Side chains at the interface of a GemA minibinder

A tryptophan, the only one in the target sequence, sits in the site on the Burkholderiaceae regulatory protein GemA where our 63-residue minibinder lays its two helices. Every structure and binding outcome here is a prediction, not a measurement.

Target: MLIAKTTLSKIHIAKQQLAMTDDEYRTVLHSVAGVSSAKDLTPEGAHKLLKHFERCGFKPKRTVGRRPSMDGSRAQRLQKIEALLADAGRPWDYLSGMVKRICKVDAIEFCDGQMLGKLITALQVDANRRREVRDGPA

Starting binder: SEAEALLEELREIKEEILGFYQRMMDSAKARGAEKHYQYWKRRYDIYAESADKAVRDAKEDLQ

Structure prediction before any mutation:
């Protein structure tokens, strides 16, 4: 037994809070810690995994009160992306190319908080360029 | 029990996340944004299935 039950509990909560599918979770387990199951994690591997989850927006339980829902910074960033796409008249598929090109990952589900921020910035730049084209050069 | 408290927390998180996906679907439907609706519906369906399995897996891990 390499890992404490409280650490296993945190990992399961993080998976749920981040809305990870089983496939996404297994990919992260393998790439970050080199294991197929959380029970096989070393303490070092678990630390790395939890740090990765925190970068993706996982918020550990506070000393008092309930744990924040998925509607924290990750949900807020996804909502902003949706709003920017809708305002631009672009389909959600538009992100596929951006995610691969800008974030170097295969799907938005693998984007951490910094990567989601880069996508928002890129969509804002696109909105500005569209405004410039519409208003025209002199 | 500790295990039961964890399982209840996981179910609460699941409900909140499905609620988020439902709100995104409702917004897309109200705007007639069919491709956005299809994306959020797919996320909802995949997550709902995966989240139920995750509760079972957490229970096994804590046994």
């Amino acid at each position: 037994m390499l890992i404490a039950k409280t650490t296993l509990s945190k990992i399961h909560i993080a998976k749920q809070q981040l809305a990870m599918t089983d496939d996404e979770y297994r990919t992260v387990l393998h790439s970050v810690a080199g294991v197929s199951s959380a029970k096989d994690l070393t303490p070092e591997g678990a630390h790395k995994l939890l740090k990765h989850f925190e970068r993706c927006g996982f918020k550990p339980k506070r000393t008092v009160g309930r744990r924040p829902s998925m509607d924290g910074s990750r949900a807020q960033r996804l909502q902003k992306i949706e709003a920017l796409l809708a305002d631009a008249g672009r389909p959600w598929d538009y992100l596929s190319g951006m995610v691969k090109r800008i974030c170097k990952v295969d799907a938005i589900e693998f984007c951490d908080g910094q990567m989601l921020g880069k996508l928002i910035t890129a969509l804002q730049v696109d909105a500005n360029r569209r405004r410039e084209v519409r208003d025209g050069p002199a | 029990s500790e295990a039961e408290a964890l399982l209840e927390e996981l179910r609460e998180i699941k409900e909140e996340i499905l609620g988020f996906y439902q709100r995104m679907m409702d917004s897309a439907k109200a705007r007639g944004a069919e491709k956005h609706y299809q994306y959020w519906k797919r996320r909802y369906d995949i997550y709902a299935e995966s989240a139920d399995k995750a509760v079972r897996d957490a229970k096994e891990d804590l046994q």

Each design mutates the baseline, the best binder so far, and replaces it only if predicted binding improves.

What happens if we combine I13Y, R43K, L62E and Q63W? Binding is predicted to weaken sharply. In the baseline, binder Ile13 rests against target Gln16 and Gln17, Arg43 pairs with target Glu24 and Glu109, and Leu62 and Gln63 lie by target Lys5. The variant cannot be placed reliably, so we cannot assign blame.

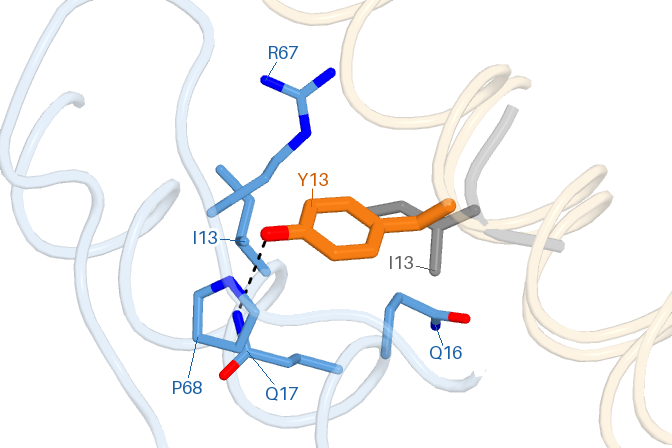
I13Y near target Ile13, Gln16 and Gln17, with the old side chain gray, the new one orange and target residues blue. Here and below, any dashes link polar atoms that lie close in one sampled model; the text follows the consensus of the predictions, so the two can differ.

How about L6A with I17K? This pair is predicted to strengthen binding and enters the baseline. Binder Ala6 largely withdraws from target Ser9 and Ile13. Where Ile17 offered only packing, Lys17 hydrogen-bonds to the backbone of target Gln17. An amine on a long chain plausibly suits that spot, though neither mutation is tested alone.

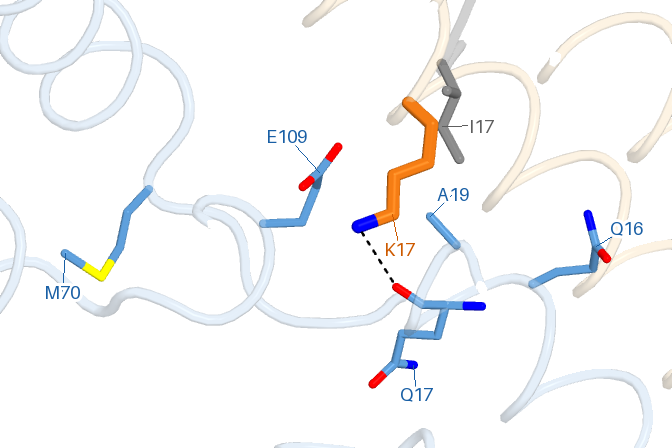
I17K near target Gln17, Ala19 and Met70.

What do R31H and D57A do? They are predicted to weaken binding, and we drop them. Binder Arg31 forms a salt bridge with target Asp87, whereas the shorter, mostly neutral histidine just touches target Ala86. That probably matters more than losing Asp57's faint contact with target His12.

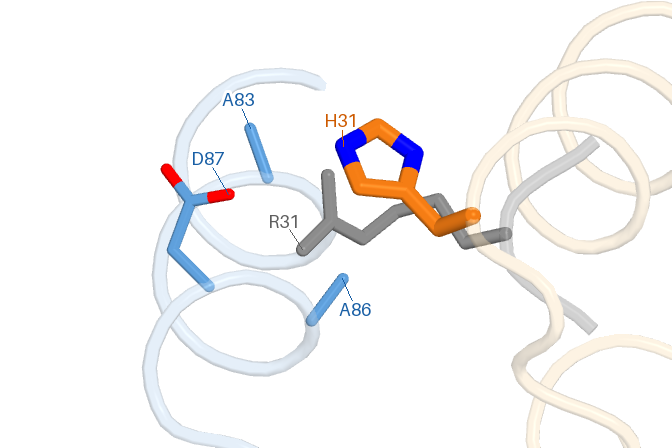
R31H near target Ala83, Ala86 and Asp87.

Suppose we try two amides, K17Q and H36N? Predicted binding weakens. Binder Lys17 holds the backbone of target Gln17, and His36 hydrogen-bonds to target Glu82 and the Arg90 backbone. Neither replacement keeps a lasting contact, perhaps for lack of reach.

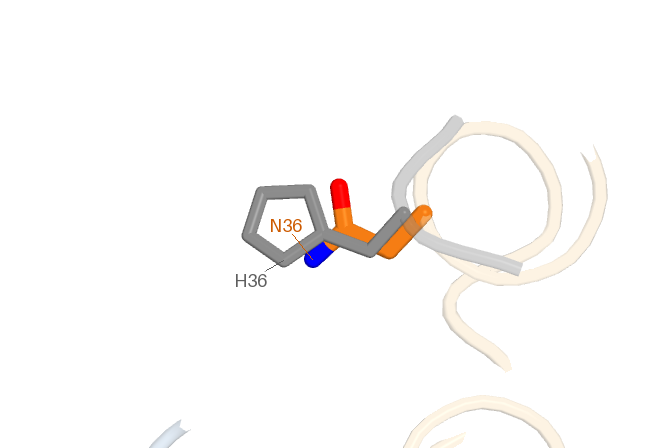
H36N, with the old binder laid onto the new pose and no target residue close enough to draw.

Where do M24F, R31Y, D57Y and D61H take us? They are predicted to weaken binding greatly. Rings replace binder Met24, which nestles against target Leu78 and Trp92, binder Arg31, the partner of target Asp87, and the aspartates near target His12. Crowding is possible, but there is no trustworthy pose to check.

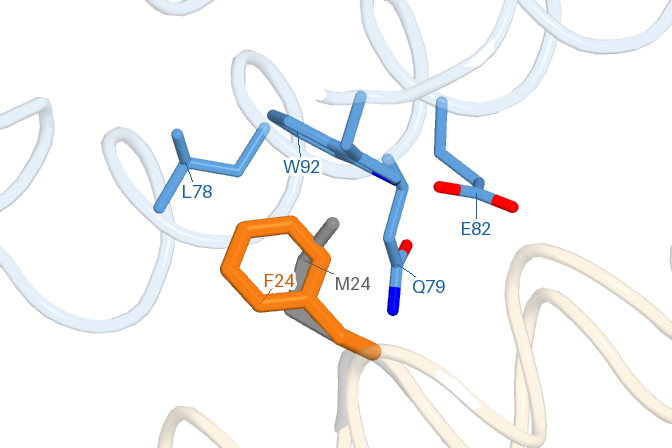
M24F, laid onto the earlier design's pose, near target Leu78 and Trp92.

What does I13D do by itself? Modelled binding becomes far weaker, and no dependable pose emerges. Binder Ile13 lies against target Ile13, Gln16 and Gln17. Aspartate presumably sacrifices that packing and brings a charge that is costly to shield from water.

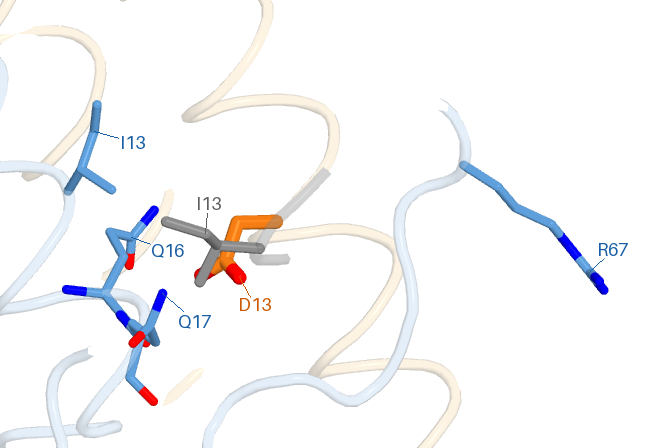
I13D near target Ile13, Gln16 and Gln17.

And E9D, I13E, H36N and A51Y together? Again binding is predicted to weaken severely, leaving the pose uncertain. In the baseline, binder Glu9 touches target Ile13, and Ala51 grazes target Gln16. The acid at binder position 13 is a natural suspect, but binder His36 and its hydrogen bonds go too.

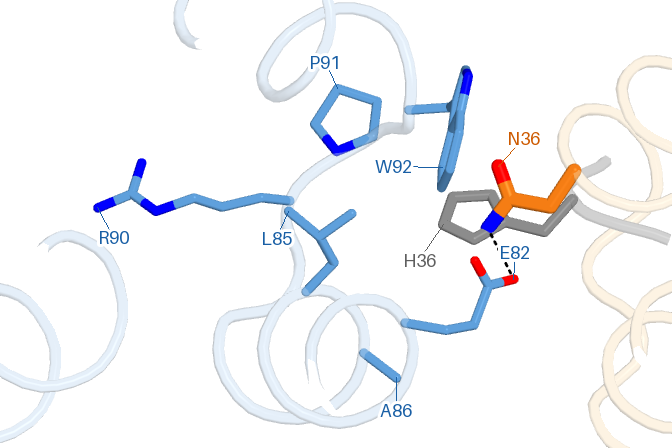
H36N near target Glu82, Arg90 and Trp92.

What would you expect from Y21H and A33Y? The pair is predicted to weaken binding. Binder Tyr33 reaches from the loop onto target Glu82 and Ala86, but His21 lacks Tyr21's hydrogen bond to target Glu109, and binder His36 loses its packing against Glu82. The added surface apparently fails to cover those losses.

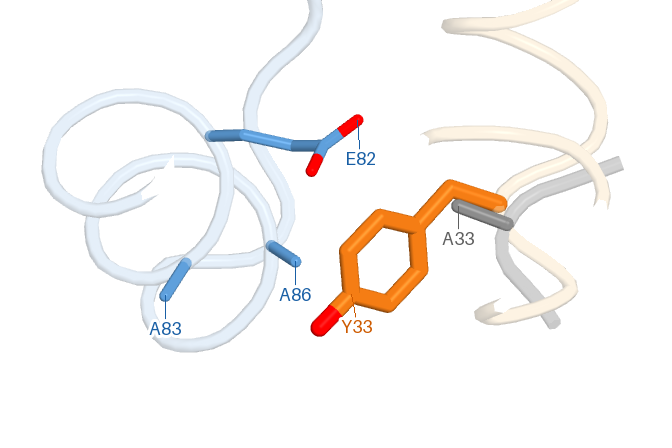
A33Y near target Glu82, Ala83 and Ala86.

How do S27R, A28V, A51L and A54N fare? They are predicted to strengthen binding, and all four join the baseline. The pose shifts, with neither binder Arg27 nor Val28 in steady contact. Binder Leu51 settles against target Gln16. Where Ala54 merely touched that glutamine, Asn54 hydrogen-bonds to it and to the side chain and backbone of target His12. An amide both donates and accepts, making it a likely contributor, although the credit belongs to the group.

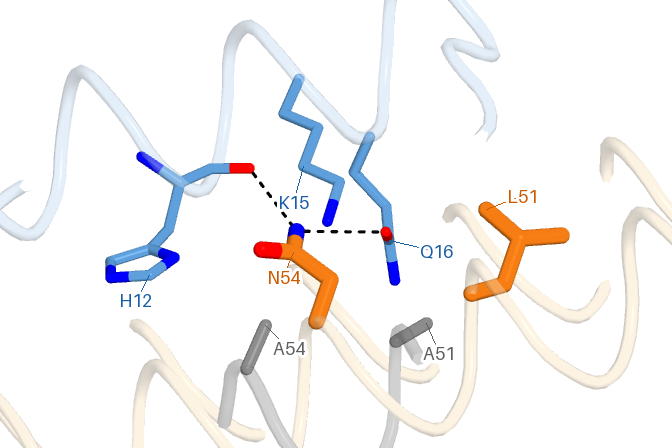
A54N and A51L near target His12, Lys15 and Gln16.

What follows from F20Q and Q63E? Predicted binding is about the same, so the baseline stays. Binder position 20 trades packing against target Gln79 and Glu82 for a hydrogen bond to Gln79. A backbone hydrogen bond to target Lys5 passes from binder position 63 to Asp61. These exchanges may roughly cancel.

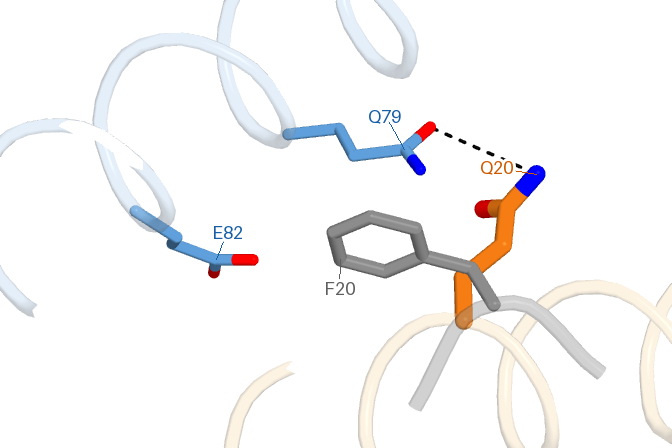
F20Q near target Gln79 and Glu82.

What if L51A puts the alanine back? This is predicted to strengthen binding and becomes the baseline. Binder position 51 nearly lets go of target Gln16, but the pose shifts: binder Val28 meets target Glu82, and His36 gains hydrogen bonds to target Glu82 and the Arg90 backbone. The smaller residue may let the whole binder seat better. Notice that a mutation can ride along in a winning group without helping.

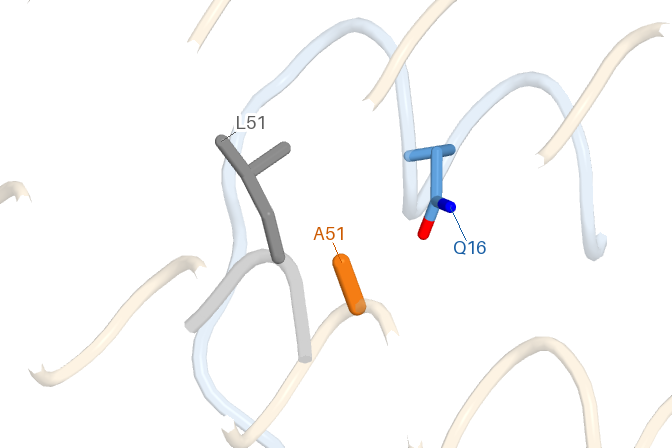
L51A near target Gln16.

How would you rank I13S, E16F, F20L and Y47V together? They are predicted to weaken binding drastically. Binder Phe16 and Leu20 both touch target Ala75, but Ser13 scarcely reaches target Gln16 and Gln17. Val47 also gives up Tyr47's hold on target Ala19 and the Gln16 backbone. Shrinking binder positions 13 and 47 probably hollows out this patch.

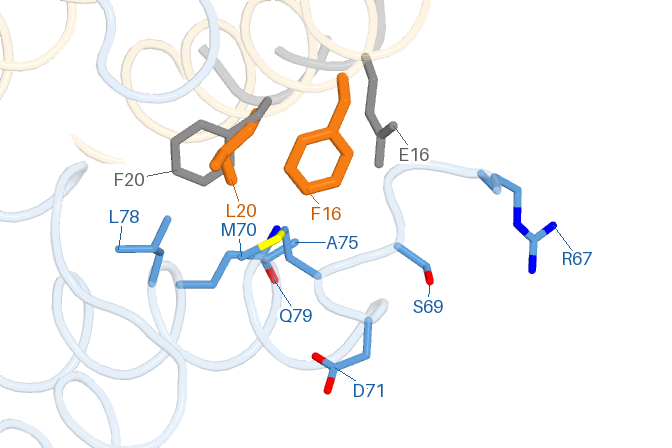
F20L and E16F near target Met70, Ala75 and Leu78.

What about E9D, E16K, F20L and V28A? Computed binding hardly moves, and none is kept. Binder position 9 exchanges packing against target Ile13 and Arg67 for a salt bridge with target Lys61. The other three lose contact with target Met70, Ala75, Leu78 and Glu82. Perhaps that packing is dispensable, or the new bridge offsets it.

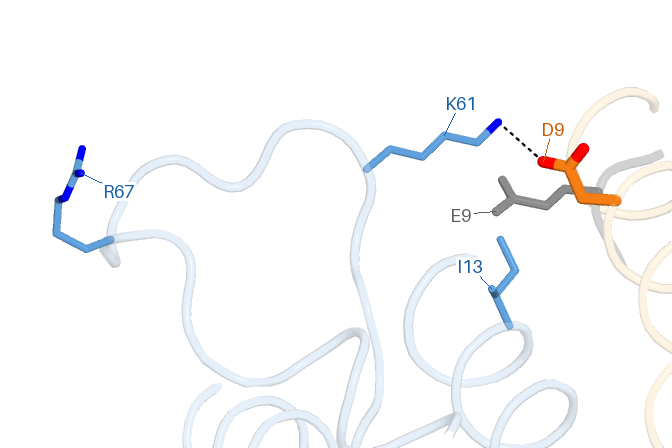
E9D near target Ile13, Lys61 and Arg67.

Which way do Y47F and A58Q push? Binding is predicted to weaken. Binder Phe47 still covers target Ala19 but has no hydroxyl for the target's Gln16 backbone. Gln58 adds a hydrogen bond to target Ser9, while binder Leu10 loses target His12. The missing hydroxyl, the added bulk or both could be responsible.

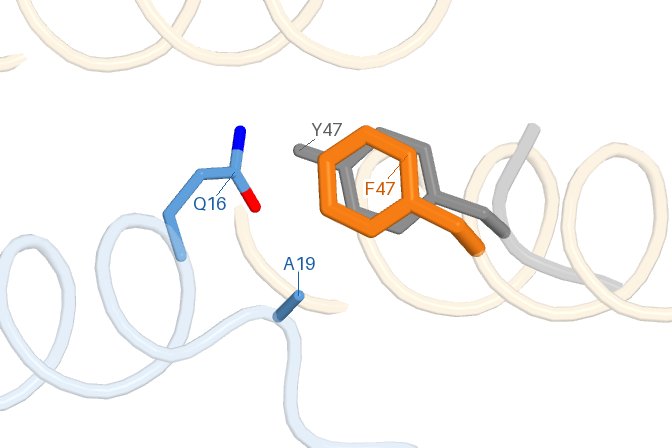
Y47F near target Gln16 and Ala19.

What comes of E12Y with Y39V? Binding is predicted to stay roughly level, and the baseline stands. Binder Tyr12 only brushes target Arg67, with which Glu12 forms a salt bridge. Binder Val39 gives up the packing and hydrogen bond that Tyr39 offers target Trp92. The contacts alone would suggest a loss, so these interactions may be worth less than they appear.

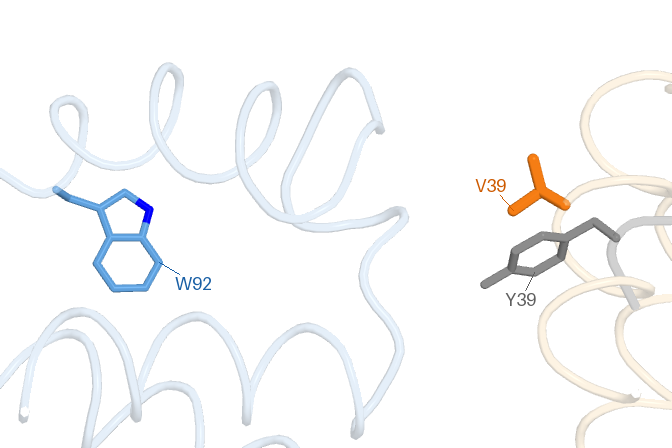
Y39V near target Trp92.

And A58V alone? It is predicted to weaken binding. Valine touches target His12 as alanine does, and binder Glu2 gains contacts, yet binder Leu10 comes off target His12 and Lys17 off target Ala19. Even modest bulk here seems to disturb the fit, which agrees with the Gln58 design.

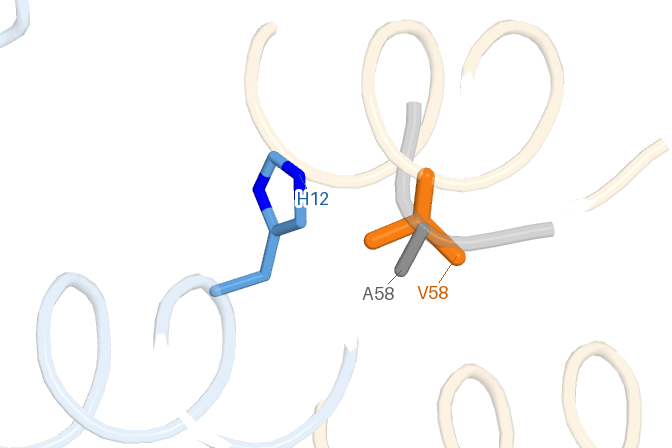
A58V near target His12.

Where would you place K17H, N54V, A58R and D61N? Together they are predicted to weaken binding by a wide margin. In the baseline, binder Lys17 holds the backbone of target Gln17, while binder Asn54, Ala58 and Asp61 all meet target His12. Valine cannot make asparagine's side-chain hydrogen bonds, and arginine may crowd position 58, but the pose is too uncertain to confirm either explanation.

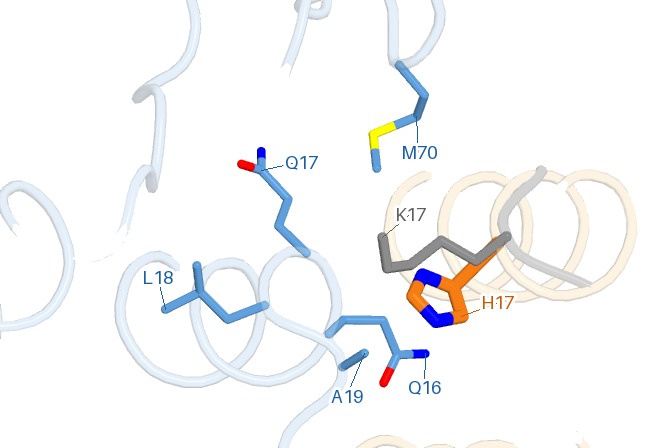
K17H, laid onto the earlier design's pose, near target Gln17, Ala19 and Met70.

The best design overall is the one reached with L51A. It differs from the start by L6A, I17K, S27R, A28V and A54N, and it is predicted to bind far more strongly, through a confidently modelled interface.

Final binder: SEAEAALEELREIKEEKLGFYQRMMDRVKARGAEKHYQYWKRRYDIYAESADKNVRDAKEDLQ

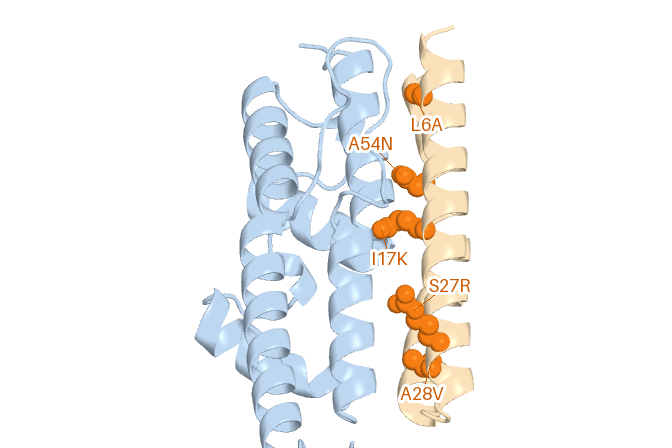
The whole final complex, with the target pale blue, the binder pale orange and side chains that differ from the start as orange spheres.

So what does GemA want from a binder? Along the target stretch from His12 to Ala19, the predictions favor hydrophobic packing from binder Leu10 and Ile13, surrounded by hydrogen bonds: a lysine at binder position 17 and a tyrosine at 47 to reach the target backbone, an asparagine at 54 for target His12 and Gln16, and an aspartate at 61 for the same histidine. Around target Glu82 and Trp92, the best design relies on rings that can hydrogen-bond, binder His36 and Trp40. Most of these preferences are inferred from contacts or grouped mutations, and binder positions 9, 12, 16, 20 and 39 appear more forgiving.

The single mutations give the clearest advice on what to avoid. The predictions favor keeping acid out of binder position 13, and keeping alanine at binder positions 51 and 58, where a larger side chain can touch the target and still seem to spoil the fit elsewhere.